Mutations in a nanobody designed against a Vibrio adhesin

The target was an adhesin from Vibrio, possibly one domain of it: MLFYREVTMKYALLVTALIGFPALSSTTLTISCAEYGSDRYTYGATVTDTLLTYNENHNGNVTKGTSKVISIEQKPNYLRFITEEKGYNSVSKNVYELKDKVLTMNTVSTQGGEVIFSGGGQMSNACVVF

The starting nanobody, numbered sequentially like the target, was: QVQLQESGGGLVQAGGSLRLSCTTSGFTSSDYTLSWFRQAPGEEREFVGAIIVKKGYTDYADSVKGRFTISRDNAKNTFYLQMNSLKTEDTAVYYCAASRRPFADVSDPDRYAYWGQGTQVTVSS

The predicted pose of the binder on its target:
Amino acid sequence: MLFYREVTMKYALLVTALIGFPALSSTTLTISCAEYGSDRYTYGATVTDTLLTYNENHNGNVTKGTSKVISIEQKPNYLRFITEEKGYNSVSKNVYELKDKVLTMNTVSTQGGEVIFSGGGQMSNACVVF
Amino acid sequence: QVQLQESGGGLVQAGGSLRLSCTTSGFTSSDYTLSWFRQAPGEEREFVGAIIVKKGYTDYADSVKGRFTISRDNAKNTFYLQMNSLKTEDTAVYYCAASRRPFADVSDPDRYAYWGQGTQVTVSS
């Protein structure tokens, strides 16, 4: 998209918006989970229609990572997104769901088409989306 | 609290074998990925291998495939690294690590919340 011709670009953007392509730009959502549980768990993330970037803390022990987002759905007081990670010999799909401040994640991992792991549950009950 | 403690390090001649142990405690109800990493002085921490929880699937760095084997004794909450055909380049501090995320990207140290203190392995020529 060329910004040099502002008048032309304005018309192109208006026409695109009028024909109902809501994904003209990715929206970045921020998930923030306050301290939760006896291990003082915190979670912070940004989510777009293509990428999850996150950090976690368990009693001062920090972990972080990125994952490809393959779907995302947002409604008032509700967020659901699915990430996919390819590892050395496996693929994992993670379903995240945030409703009423409760964030859950459930994972299915496969290797050569065979399920090698299935599990998950509540990550926190102190979460918000911005 | 999750705690990890390595043992079994020491001095061994090249071509020899050594078994490291990682005793785990404080795991509540979450599934974990358990891994070995190693670090030589002045080097970055290097992935050695992992056991992916539940079915005991394993994954190894190319540099150790066929020589090192990871196993788990669930009854003893202990995780092992059997090292065979040791080489001088295997000299390092060996760490066990645990992640609450059962993800496929086991080689990334940033995915591990819990680490042992390390045990020295020295392979002499």

All structures and effects on binding were computational predictions, not measurements.

The first step made R100->G/Y112->F/Y114->L in CDR3. Binder R100 had formed a salt bridge with target D39 and rested against H58, while the tyrosines only grazed the target. The combination was predicted to weaken binding. No reliable pose emerged, though losing the salt bridge may have contributed.

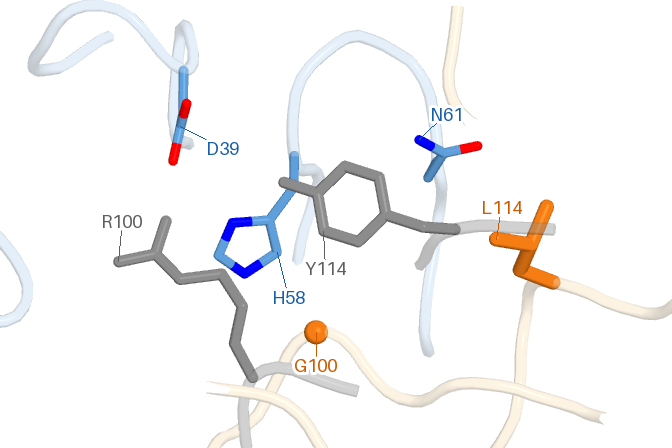
R100->G/Y114->L near target D39, H58 and N61, with old side chains gray, new ones orange and target residues blue. Dashes in these pictures mark polar contacts in a single prediction; the description keeps to bonds found in a majority of the models.

Step 2, I52->F/V53->G/A113->Q, changed two CDR2 residues lying loosely by target I116 and a CDR3 alanine near target N61 and T63. It was computed to be unfavorable. The nanobody could not be placed with confidence, so contacts offered no explanation.

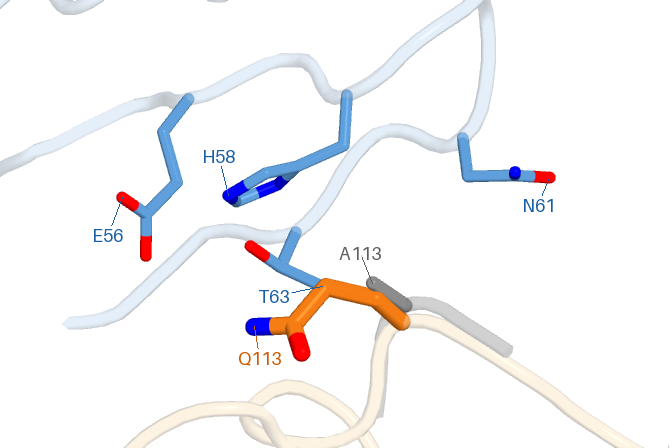
A113->Q near target E56, H58, N61 and T63.

In step 3, R111->I/Y112->G removed a marginal tyrosine and an arginine that had touched target G65, hydrogen-bonded to the T66 backbone and paired with E85. Weaker binding was predicted. The pose was uncertain, but isoleucine's inability to form a salt bridge was a plausible cause.

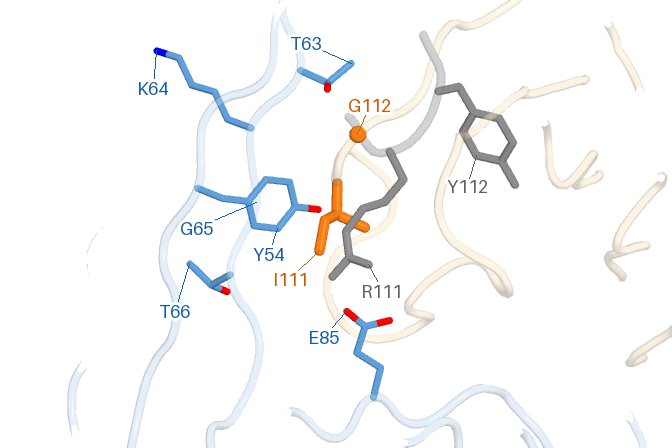
R111->I/Y112->G near target G65, T66 and E85.

Step 4 made I52->F/Y57->H in CDR2. I52 had scarcely reached target I116, while Y57 lay against Q111 and I116 and hydrogen-bonded to E114. The pair was predicted to strengthen binding greatly and replaced the start as the working design. F52 now packed against I116, and H57 retained the tyrosine's contacts. Binder D59 gained a hydrogen bond to target Q111, and binder A104 engaged target V91 and S92. A larger residue at 52 beside a smaller ring at 57 probably fitted I116 better, though neither mutation was tested alone.

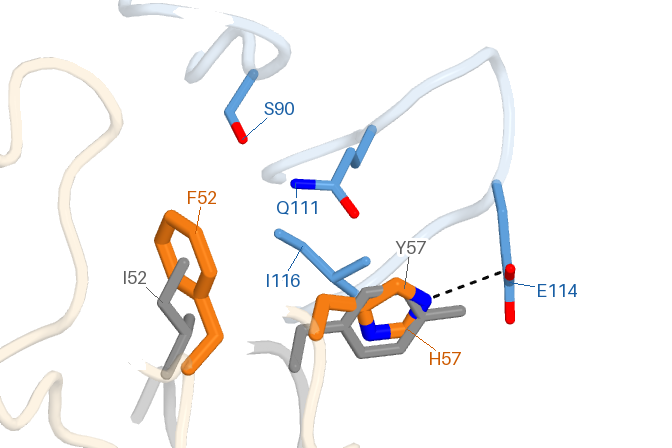
I52->F/Y57->H near target Q111, E114 and I116.

Step 5 introduced R101->N/V106->Y, where the arginine had leaned on target M105 and the valine had brushed Y88. This was predicted to be very damaging. Y106 contacted target Y88 and the N89 backbone, but N101 hardly reached M105, suggesting that shortening residue 101 cost more than the tyrosine added.

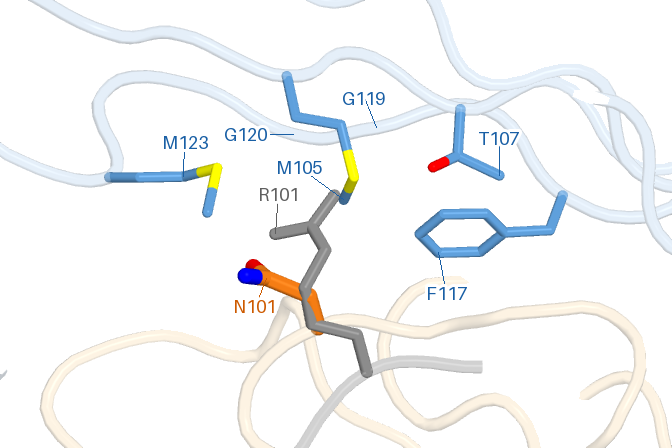
R101->N near target M105, F117 and M123.

In step 6, P102->G/S107->A/Y114->G replaced residues that had rested on target F117, grazed Y88 and lain against N61, respectively. The computed effect was strongly unfavorable. G102 made backbone hydrogen bonds to target S92 and S109, A107 stayed marginal, and G114 had no stable contact. Lost ring packing and a more flexible CDR3 were likely causes.

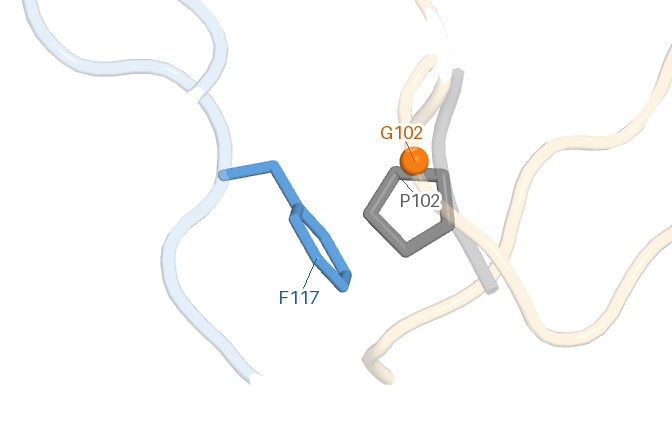
P102->G beside target F117.

Step 7 was K55->D/H57->Y. K55 had hydrogen-bonded to the target V115 backbone and touched I116, while H57 engaged Q111, E114 and I116. Binding was predicted to weaken sharply. Binder D55 and F52 met target F117 instead of I116, and Y57 hydrogen-bonded to Q111 instead of E114. Aspartate cannot donate lysine's hydrogen bond, which may have helped unsettle CDR2.

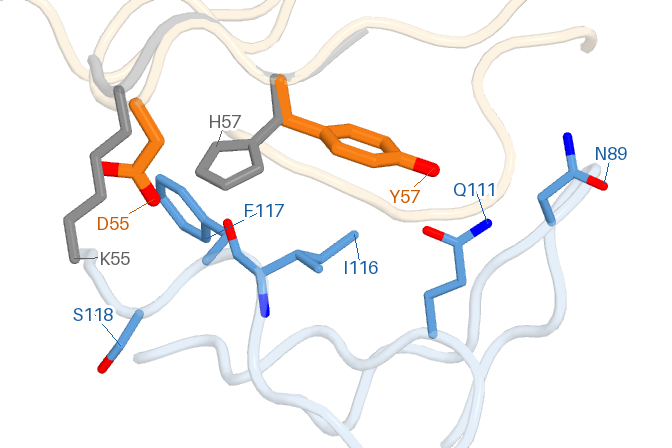
K55->D/H57->Y near target Q111, I116 and F117, with the old binder laid onto the new pose.

Step 8, H57->Y/D105->P, changed the same histidine and an aspartate lightly touching target E85, K86 and G87. It was computed to be highly unfavorable. Without a dependable pose, the cause remained unclear.

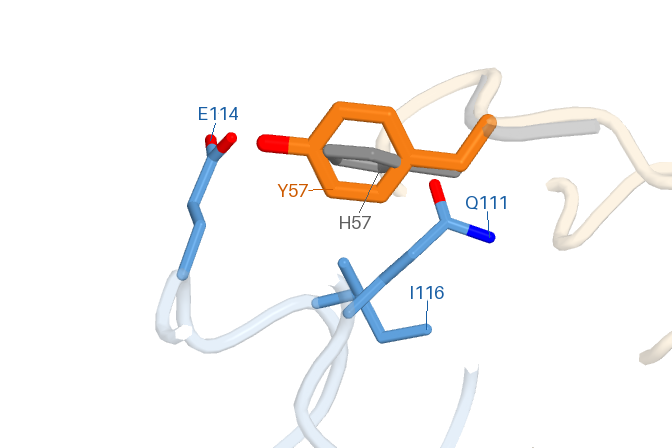
H57->Y near target Q111, E114 and I116, with the variant laid onto the earlier pose.

In step 9, H57->Y/D110->G altered that histidine along with an aspartate that had lain against target K64 and shared a backbone hydrogen bond with it. Much weaker binding was predicted. G110 kept the backbone bond, while Y57 retained only I116. Tyrosine's recurrence in three unfavorable variants suggested a preference for histidine beside binder F52, although each carried another mutation.

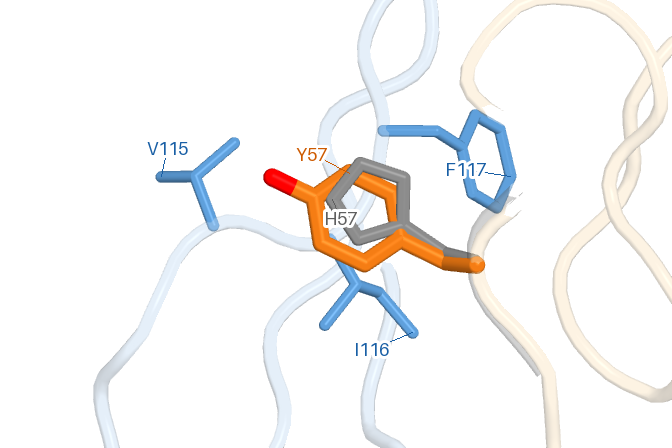
H57->Y near target V115, I116 and F117, with the old binder laid onto the new pose.

Step 10 made T58->A/S107->A/D110->T. The T58 backbone had hydrogen-bonded to target Q111, S107 had skimmed Y88, and D110 had contacted K64. The set was predicted to be severely damaging. A107 settled against Y88 and T110 kept the backbone bond, but A58 disengaged and binder H57 lost its bond to target E114, pointing to a disturbed CDR2.

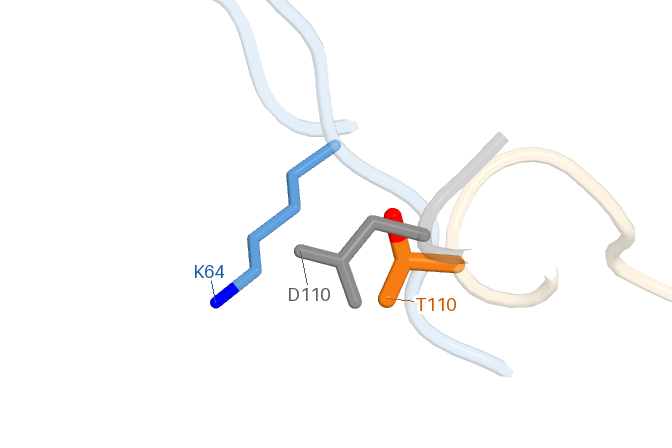
D110->T beside target K64.

Step 11, F52->N/R100->V, removed the ring on target I116 and an arginine hydrogen-bonded to target H58. A large loss of binding was predicted. V100 still touched H58, but N52 met F117, and binder H57 lost target Q111 and E114. The phenylalanine may therefore have both covered I116 and positioned H57.

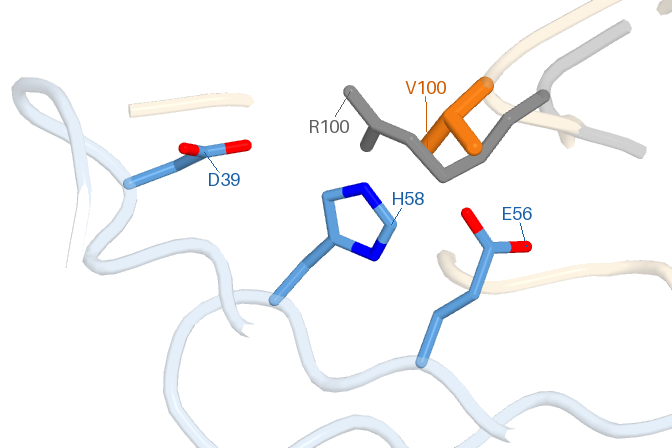
R100->V near target D39, E56 and H58.

In step 12, F52->T/R100->Y/R111->Y replaced the binder's partners for target I116, for H58, and for T66 and E85, respectively. This was computed to be very unfavorable. No trustworthy pose was obtained, although losing both aromatic packing and a salt bridge was a plausible explanation.

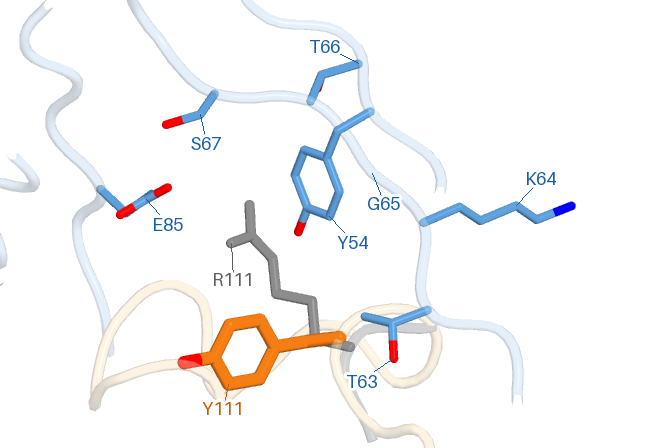
R111->Y near target G65, T66 and E85.

Step 13, H57->L/D59->L, changed the histidine bonded to target E114 and an aspartate that had touched target Y88 and hydrogen-bonded to N89 and Q111. It was predicted to weaken binding greatly. The pose shifted, L57 kept only I116, L59 made glancing contacts, and binder K55 left target V115 and I116. Leucines probably suited this partly polar surface poorly.

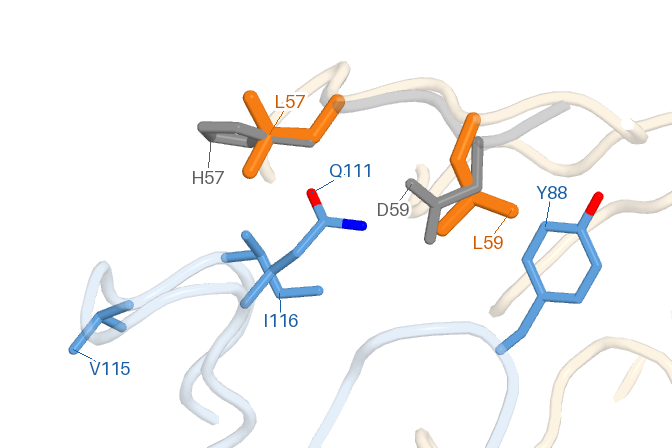
H57->L/D59->L near target Y88, Q111 and I116, with the old binder laid onto the new pose.

Step 14 made D105->P/V106->T/S107->Y in a CDR3 stretch that had only brushed target E85 through Y88. The change was predicted to be advantageous and was carried into the working design. P105 packed against E85, while Y107 covered G87 and Y88 and hydrogen-bonded to the K86 backbone; T106 remained peripheral. The closer fit apparently outweighed the loss of hydrogen bonds from binder T58 and D59, though no single mutation could be credited.

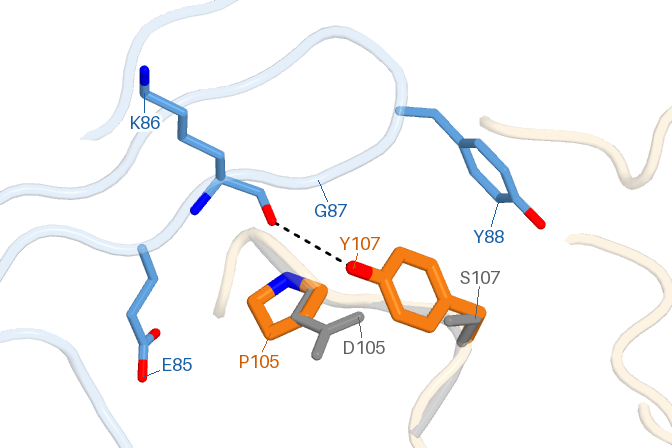
D105->P/S107->Y near target E85, K86, G87 and Y88.

In step 15, G26->I/H57->M/R111->H changed a CDR1 glycine without lasting contacts, the histidine bonded to target E114 and the arginine paired with target E85. The computed result was strongly unfavorable. The pose was unresolved, but losing those polar interactions may have been responsible.

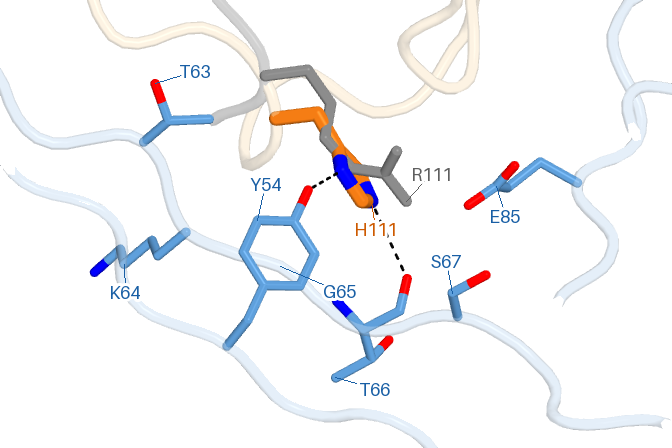
R111->H near target G65, T66 and E85.

Step 16, K55->Y/Y112->L, replaced the lysine bonded to the target V115 backbone and a tyrosine grazing target V62 and T63. Binding was predicted to weaken substantially. Y55 lay on target I116 and F117 in a shifted pose, and binder H57 lost target Q111 and E114. As with aspartate at 55, losing the lysine's hydrogen bond may have let CDR2 slip.

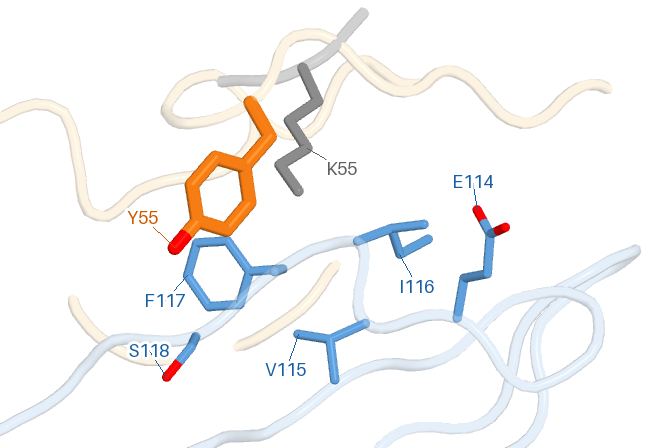
K55->Y near target V115, I116 and F117.

Step 17 introduced R100->H/F103->Q/A104->Y. R100 had rested on target H58, F103 had skimmed E85 and S92, and A104 had nestled against E85, K86 and V91. The set was predicted to be damaging. H100 disengaged, Q103 contacted target S92, N94, M105 and T107, and Y104 reached target Y54 and E56. These gains apparently failed to compensate for the arginine's reach and the alanine's close fit.

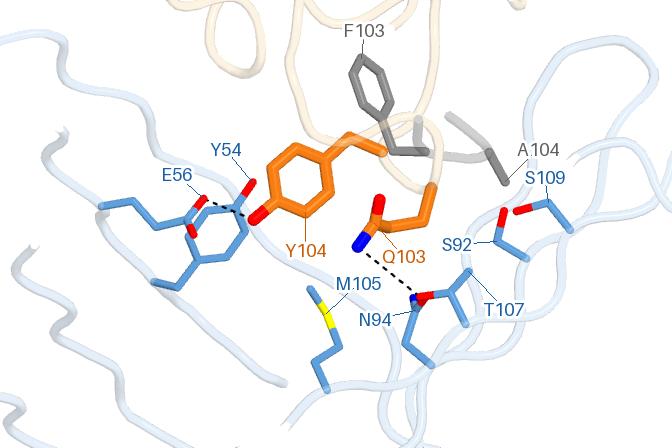
F103->Q/A104->Y near target Y54, E56, S92 and T107, with the old binder laid onto the new pose.

The best design came from step 14, carried I52->F/Y57->H/D105->P/V106->T/S107->Y, and had a confidently modelled interface with far stronger predicted binding than the start: QVQLQESGGGLVQAGGSLRLSCTTSGFTSSDYTLSWFRQAPGEEREFVGAIFVKKGHTDYADSVKGRFTISRDNAKNTFYLQMNSLKTEDTAVYYCAASRRPFAPTYDPDRYAYWGQGTQVTVSS

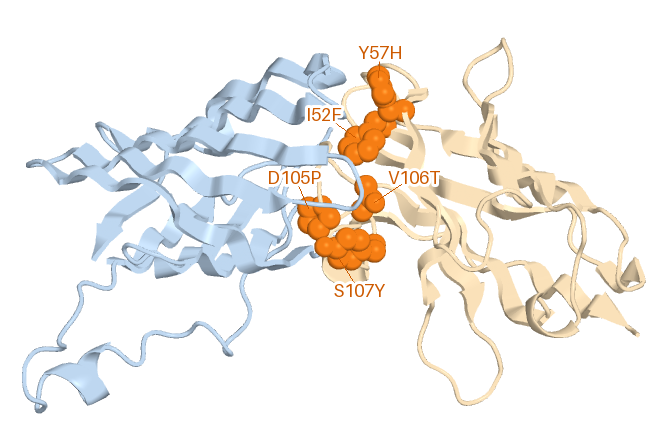
The final complex, with the target pale blue, the binder pale orange and the mutated side chains as orange spheres.

Overall, the predictions favored a binder that held the target strand around I116 with CDR2 and the E85 to Y88 stretch with CDR3. In CDR2, they favored an aromatic ring at 52 against I116, lysine at 55 for the V115 backbone, and histidine at 57 for Q111 and E114. In CDR3, they favored a small residue at 104, proline at 105 and tyrosine at 107, along with proline at 102 on target F117. Long, positively charged arginines at 100, 101 and 111 reached target H58, E56 and E85, respectively.

The predictions disfavored variants that replaced H57, K55 or those arginines, put small polar residues at 52, or introduced glycines into the binding loops, even when new contacts appeared. Because every step combined mutations, these preferences for individual positions remained inferences.